Antibody Fv design against UPF0225 protein Rmet_0111 from Cupriavidus metallidurans

Target sequence: MTNKGRAGTGPAPCPCGNGAYDTCCGRFHRGEASPPTAEALMRSRYSAYVLGDVSWLRQTWHASTCPPDLSADPGTNWLGLTVKSHAQQDATHATVEFVARYKVGGRAHRLHELSRFVFESREPGEASRWLYVDGDLREPA

Starting Fv, numbered sequentially along each chain: VH: QVQLVQSGAEVKKPGASVKVSCKASGYTLLPQLDHWVRQAPGQGLEWMGYIVFGRGKTKYNEKFRGKATMTSDTSASTAYMELSSLRSDDTAVYYCARSLFNDPQRLYWGQGTTVTVSS VL: DIVMTQSPSTLSASVGDRVTITCKASQDIDDDLAWYQQKPGKAPKLLISDASNLQSGVPSRFSGSGSGTEFTLTISSLQPDDFATYFCQQGRTLRLTFGQGTKLEIK

This is the structural model for those sequences.
Amino acid sequence: MTNKGRAGTGPAPCPCGNGAYDTCCGRFHRGEASPPTAEALMRSRYSAYVLGDVSWLRQTWHASTCPPDLSADPGTNWLGLTVKSHAQQDATHATVEFVARYKVGGRAHRLHELSRFVFESREPGEASRWLYVDGDLREPA
Amino acid sequence: QVQLVQSGAEVKKPGASVKVSCKASGYTLLPQLDHWVRQAPGQGLEWMGYIVFGRGKTKYNEKFRGKATMTSDTSASTAYMELSSLRSDDTAVYYCARSLFNDPQRLYWGQGTTVTVSS
Amino acid sequence: DIVMTQSPSTLSASVGDRVTITCKASQDIDDDLAWYQQKPGKAPKLLISDASNLQSGVPSRFSGSGSGTEFTLTISSLQPDDFATYFCQQGRTLRLTFGQGTKLEIK
């Protein structure tokens, strides 16, 4: 599911909205760097949703909350991301509030979530990194 | 397509409890609601509440608050609904029904679980 | 709560007939309305979403129309497989409500 980027040549824009994919979320997806903040992780996870990168989503999901049967959503057309706020409560806990827009079956929707992140090792012996835990969905007004 | 498979029929005595399971295949990355709906014999459909699958947030129809408890187990891709202090008028078919969080008019249903409460 | 009222409660018709079922909402729900078919002993099956959007695999003889507070399900040429109970459901709010159902009997 590659609904972003240019036809033909030139650098593809990052789905998260922060410049070119290769120098933004792509460097994280390729393993060249780790997201340095919960916001950077959240943006990289949004880009992974757009690109159907289930592997990135699983490896950045806290083991306690990661669903066993992750799959891409090929019927979903992602329309954009707005980060509303981010806050780091301490060295290992952060939240990011965002709105992602998407279409399914020709109907537009908004995903509004206050997401929680922790900074810890995914597996024993690995370096700590930001991991998505879960979040509060905001009901429409 | 997402399929919801519920646990089998239960026969219970008054005062007992029952826990109905609803296992989903093909988890989507978009936020989902698992609704629970009751259909008493010969009756229509009555919404009991929902749980946001994998996130634990619940909303109950006030009629069922204290009677029903909804939970989920993300690692098993399963939602649960427990009924306590069963009475004969709790005899019904209990359905789980799934929708996307922002699209609750598109429900996909489990096959239903018949709970019979008899003395 | 948004009250959904269906009419008629029971409808008798012959194979080949055109039938209509009406659903009224107690307040404006835009097009946030679904129609379900339920056969005895079976779970409801989604036929139409967003008032008029026919689901994949549902025969084209089914159609839906309406917006706001009044909605109609139409079966243009009734078939024997269409014997069932039909429910409308609003999804304007996450507190779902259903119509009481219309039992379609084929004569």
């Amino acid at each position: 599911m590659t609904n972003k980027g240019r036809a033909g040549t030139g650098p593809a824009p990052c789905p998260c909205g922060n410049g070119a994919y290769d120098t933004c979320c792509g460097r994280f997806h390729r393993g060249e760097a780790s997201p340095p903040t919960a916001e950077a992780l959240m943006r990289s996870r949004y880009s992974a949703y757009v690109l159907g990168d289930v592997s990135w989503l699983r490896q950045t999901w806290h083991a306690s909350t990661c669903p066993p049967d992750l799959s891409a959503d090929p019927g979903t057309n992602w329309l954009g991301l707005t980060v509303k706020s981010h806050a780091q409560q301490d060295a290992t806990h952060a939240t990011v509030e965002f709105v992602a827009r998407y279409k399914v079956g020709g109907r537009a929707h908004r995903l509004h979530e206050l997401s929680r992140f922790v900074f810890e090792s995914r597996e024993p012996g690995e370096a700590s990194r930001w991991l998505y835990v879960d979040g509060d969905l905001r009901e429409p007004a | 397509q997402v399929q919801l498979v519920q646990s089998g029929a239960e026969v219970k005595k008054p005062g007992a409890s029952v826990k109905v399971s609803c296992k989903a295949s093909g988890y989507t990355l978009l936020p989902q609601l698992d609704h629970w709906v009751r259909q008493a014999p010969g009756q229509g459909l009555e919404w009991m509440g929902y749980i946001v699958f994998g996130r634990g947030k619940t909303k109950y129809n006030e009629k069922f608050r204290g009677k029903a408890t909804m939970t989920s187990d993300t690692s098993a891709s399963t939602a649960y609904m427990e009924l306590s202090s069963l009475r004969s008028d709790d005899t019904a078919v209990y359905y789980c029904a799934r929708s996307l969080f922002n699209d609750p008019q598109r429900l996909y249903w489990g096959q239903g679980t018949t709970v019979t409460v008899s003395s | 709560d948004i009250v959904m009222t269906q009419s008629p409660s029971t409808l008798s018709a012959s194979v080949g007939d055109r039938v209509t079922i009406t659903c009224k909402a107690s307040q404006d729900i835009d097009d946030d309305l679904a129609w379900y078919q339920q056969k005895p002993g079976k779970a409801p099956k989604l036929l139409i979403s967003d008032a008029s959007n026919l689901q994949s695999g549902v025969p084209s003889r089914f159609s839906g129309s309406g917006s706001g507070t009044e909605f109609t399900l139409t079966i243009s040429s009734l078939q024997p497989d269409d014997f069932a109970t039909y429910f409308c459901q609003q999804g304007r709010t996450l507190r779902l409500t259903f119509g009481q159902g219309t039992k379609l009997e084929i004569k």

All structures and effects on binding described here were computed, not measured.

1. The change T to S at position 28 of the heavy chain ranked about level with the starting design, which remained the baseline. Both side chains hydrogen-bonded to target D73 from CDR-H1, suggesting that the threonine methyl group added little.

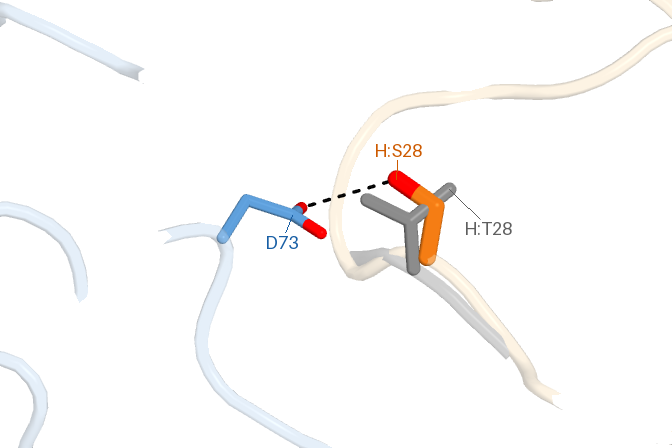
Heavy T to S at position 28 beside target D73, with the old side chain gray, the new one orange and the target blue. Throughout, dashed lines are the polar contacts of just the one model drawn; the text follows the consensus of the predictions, so the two can differ.

2. With L to Q at position 29 of the heavy chain, the design ranked lower and was set aside. The leucine had nestled against target Y49, L57, L70 and S71. A polar amide probably suited this largely hydrophobic patch poorly, though the variant could not be placed reliably enough to read its contacts.

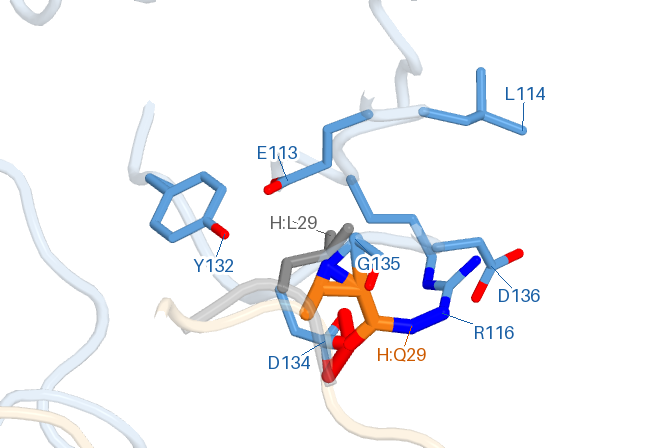
Heavy L to Q at position 29, with the old binder overlaid on the new pose near target E113, R116 and Y132.

3. Changing Q to N at position 105 of the heavy chain made no appreciable difference to the ranking, and the baseline stood. Either amide only grazed target R107, so shortening this CDR-H3 side chain apparently gave up little.

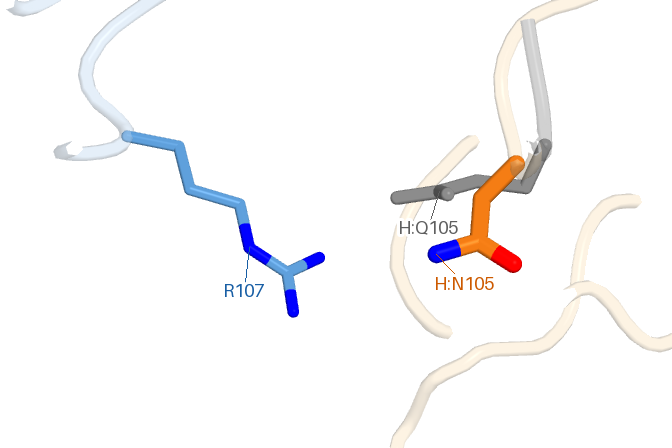
Heavy Q to N at position 105, near target R107.

4. The change G to N at position 26 of the heavy chain was expected neither to help nor to hurt, and was not kept. The glycine had just brushed target D69. The variant's modelled placement was uncertain, leaving the role of the asparagine unknown.

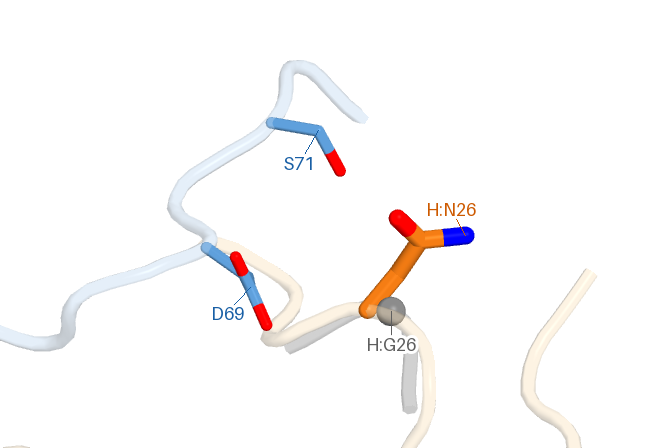
Heavy G to N at position 26, with target D69 and S71.

5. A trial of F to R at position 101 of the heavy chain ranked alongside the baseline and did not replace it. In CDR-H3, the ring had lain against target L137, R138 and E139. Arginine left R138 but formed a salt bridge with E139 and hydrogen bonds to the target backbone at E139 and P140. The cost of burying a charge, or contacts lost in CDR-H1, may have offset these gains.

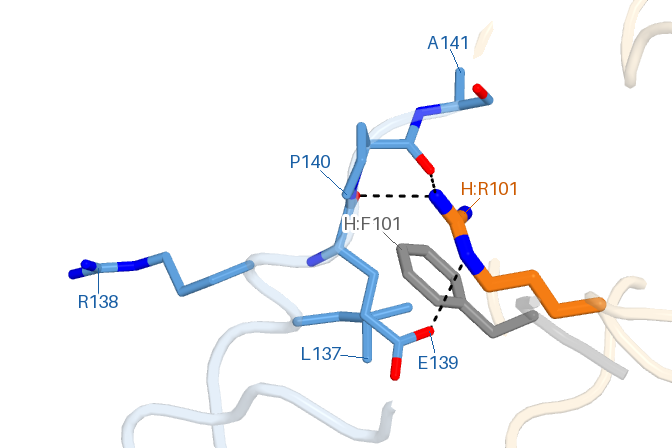
Heavy F to R at position 101, along target L137 through A141.

6. Changing V to E at position 52 of the heavy chain ranked higher and set a new baseline. Both residues made only glancing contact with target L137 from CDR-H2. Heavy N102 gained a hydrogen bond to target Y102, but that had also appeared in neutral trials, and hydrogen bonds to target D73 and E139 were lost. The contacts did not explain the improvement.

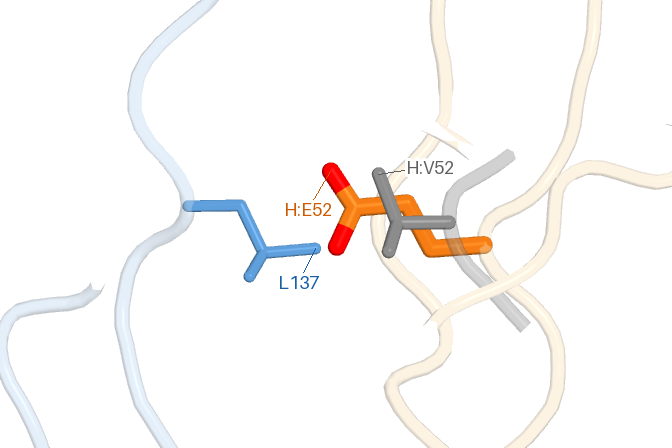
Heavy V to E at position 52, near target L137.

7. The ranking held steady after Q to T at position 105 of the heavy chain, so glutamine stayed. Neither residue engaged the target consistently, which fitted the earlier tolerance of a smaller, uncharged side chain here.

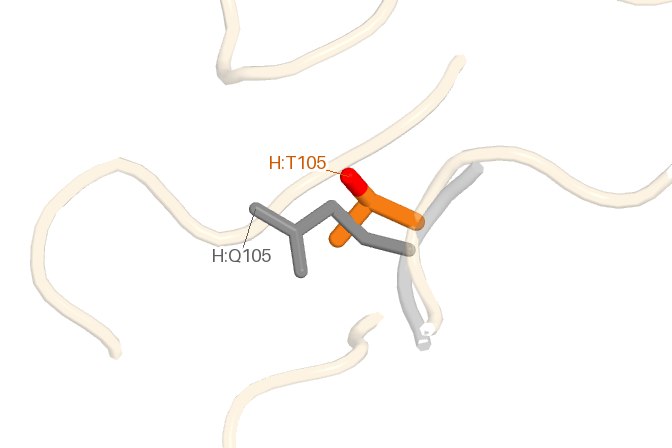
Heavy Q to T at position 105, with no target residue close enough to draw.

8. Together, K to H at position 57, N to Q at position 102 and D to Y at position 103 of the heavy chain ranked about the same as the baseline, and none was kept. Histidine skimmed target R116, G135 and D136, whereas lysine had had no regular partner. Glutamine preserved the backbone-mediated hydrogen bonds with target H109 and R110, but touched target Y102 without the former hydrogen bond. Tyrosine retained the aspartate's contact with target H109 and also reached R107. The added bulk brought no net predicted benefit, although opposing effects could have cancelled.

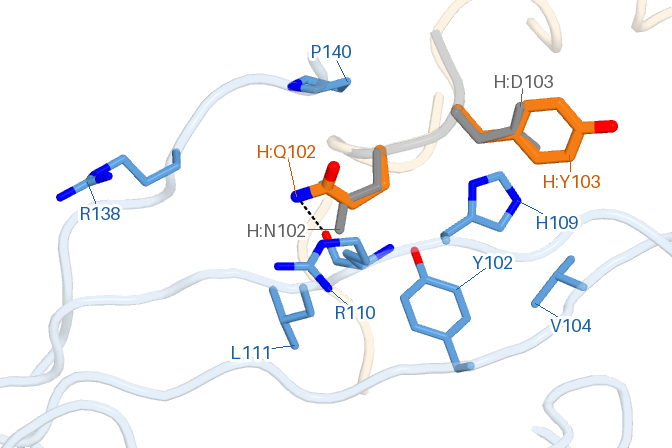
Heavy N to Q at position 102 and D to Y at position 103, around target Y102, H109 and R110.

9. The change S to N at position 99 of the heavy chain was expected to hurt greatly and was discarded. The serine had made no lasting target contact, and the variant yielded no dependable binding geometry. A larger side chain at the base of CDR-H3 may have disturbed the loop, but no contacts were available to show this.

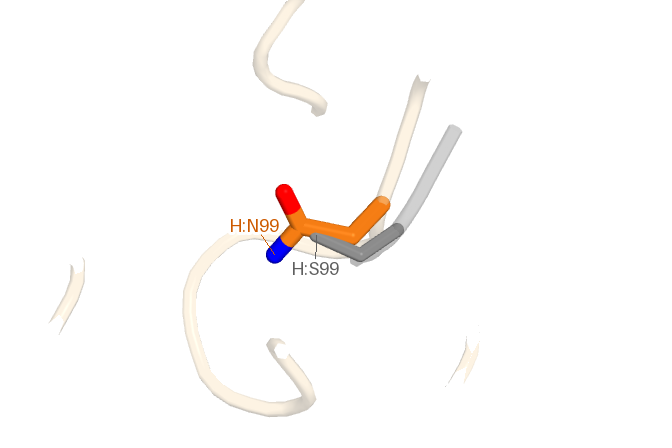
Heavy S to N at position 99, with no target residue in drawing range.

10. Combining L to V at position 33, E to I at position 52 and D to V at position 103 of the heavy chain ranked lower, leaving the baseline in place. Their own contacts scarcely shifted: position 33 still had no steady partner, 52 grazed target L137, and 103 rested on target H109. Elsewhere, CDR-H1 gained backbone hydrogen bonds, while heavy T28 and N102 lost their bonds to target D73 and H109, respectively. Removing the glutamate favored in trial 6 may have contributed, but its effect was not isolated.

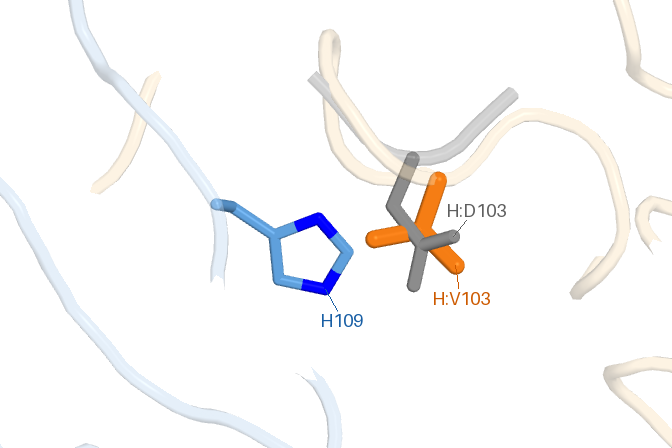
Heavy D to V at position 103, beside target H109.

11. The heavy-chain changes T to A at position 58, P to L at position 104 and L to I at position 107 were jointly expected to hurt and were dropped. None of these sites held a persistent target contact before or after. However, heavy R106 came close to the like-charged target R107, heavy Y27 slipped off target P67 and L70, and heavy T28 lost its bond to target D73. An indirect effect on loop shape was plausible, though no single change could be blamed.

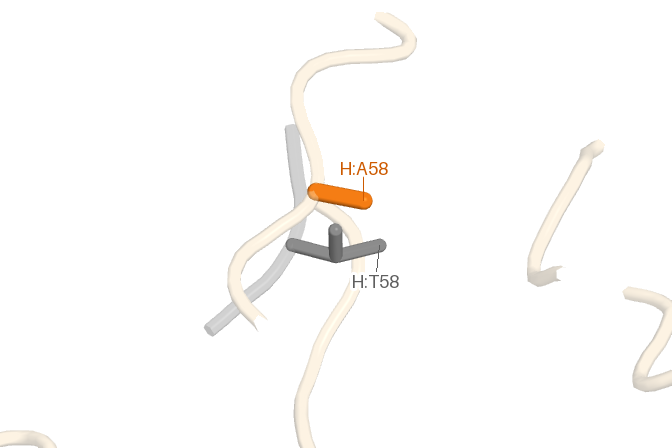
Heavy T to A at position 58, with no target residue near enough to show.

12. With Y to R at position 27 of the heavy chain, the design ranked higher and became the baseline, retaining heavy E52. Tyrosine had leaned against target P67 and L70, whereas arginine kept only the backbone hydrogen bond to target S71. A positive charge might have suited a target loop bearing D69 and D73, but no salt bridge appeared, and the contacts left the gain unexplained.

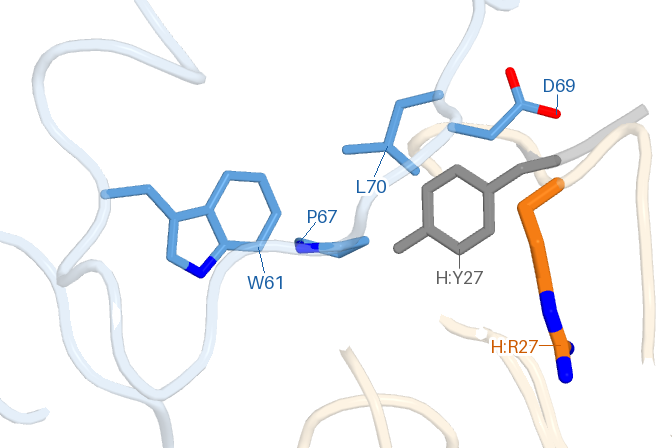
Heavy Y to R at position 27, with target W61, P67, D69 and L70.

13. Changing Q to R at position 105 of the heavy chain ranked lower and was not adopted. Glutamine had only brushed target R107; arginine pressed against it and hydrogen-bonded to the backbone of target V104. Repulsion between the positive charges probably outweighed that bond, consistent with the neutral results for uncharged asparagine and threonine.

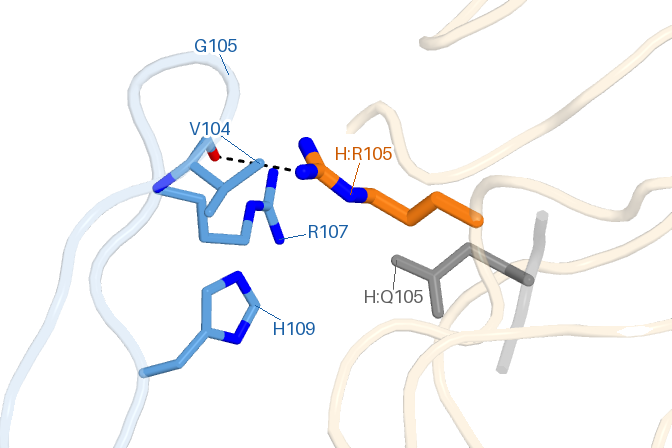
Heavy Q to R at position 105, near target V104, G105, R107 and H109.

14. Made together, T to F at position 28, L to F at position 29 and Q to S at position 105 of the heavy chain were expected to help, and all entered the baseline. Heavy F28 exchanged a hydrogen bond to target D73 for packing against D73 and P74. Heavy F29 kept the leucine's contacts and extended to target G52 and V54, while heavy S105 gave up the faint contact with target R107. Fuller coverage of the hydrophobic patch was a plausible reason, but the contributions could not be separated.

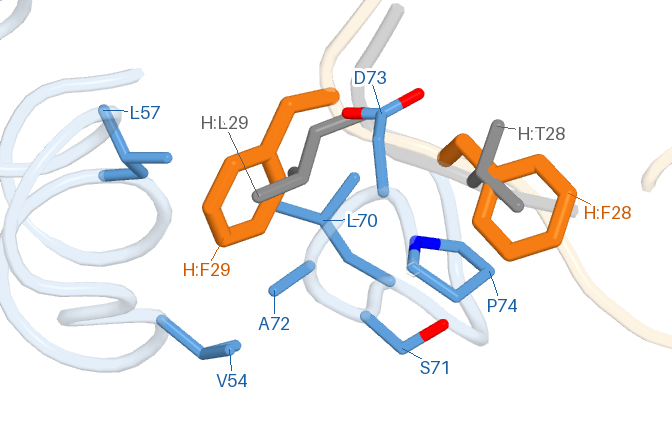
Heavy T to F at position 28 and L to F at position 29, among target V54, L57, L70, D73 and P74.

The best design came from trial 14 and carried heavy R27, F28, F29, E52 and S105: VH: QVQLVQSGAEVKKPGASVKVSCKASGRFFLPQLDHWVRQAPGQGLEWMGYIEFGRGKTKYNEKFRGKATMTSDTSASTAYMELSSLRSDDTAVYYCARSLFNDPSRLYWGQGTTVTVSS VL: DIVMTQSPSTLSASVGDRVTITCKASQDIDDDLAWYQQKPGKAPKLLISDASNLQSGVPSRFSGSGSGTEFTLTISSLQPDDFATYFCQQGRTLRLTFGQGTKLEIK

It ranked far higher than the start, and its interface was predicted with confidence.

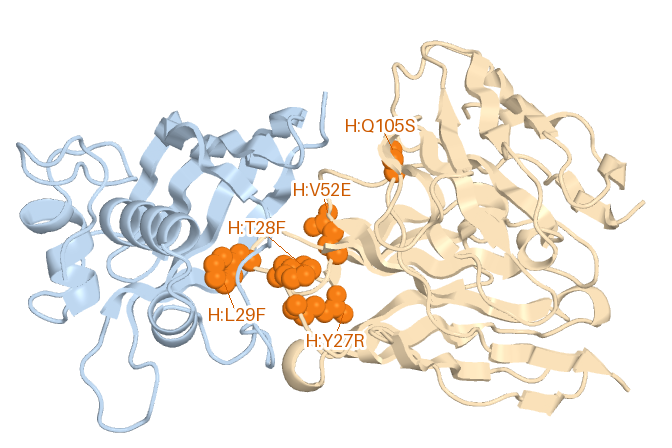
The final complex, with the target pale blue, the binder pale orange and side chains that differed from the start as orange spheres.

Overall, the predictions favored a hydrophobic CDR-H1 held by backbone hydrogen bonds to target D69, S71 and D73. Heavy position 29 suited leucine or phenylalanine against target Y49, L57 and L70, although the rings at 28 and 29 were tested only together with heavy S105. Beside them, heavy L30 covered target W78 and Y102, and heavy P31 met target L111 and L137. Arginine at heavy 27 and glutamate at heavy 52 were each favored, for unclear reasons.

Beyond that loop, heavy 101 accepted phenylalanine or arginine along target L137 and E139, and heavy N102 supplied hydrogen bonds around target H109. Complementary charges persisted, though they were never changed: heavy R55 paired with target E113, and light D31, D32 and D50 surrounded target R107. The predictions favored an uncharged residue at heavy 105 and retaining the small serine at heavy 99. They argued against glutamine at heavy 29, asparagine at heavy 99 and added positive charge beside target R107.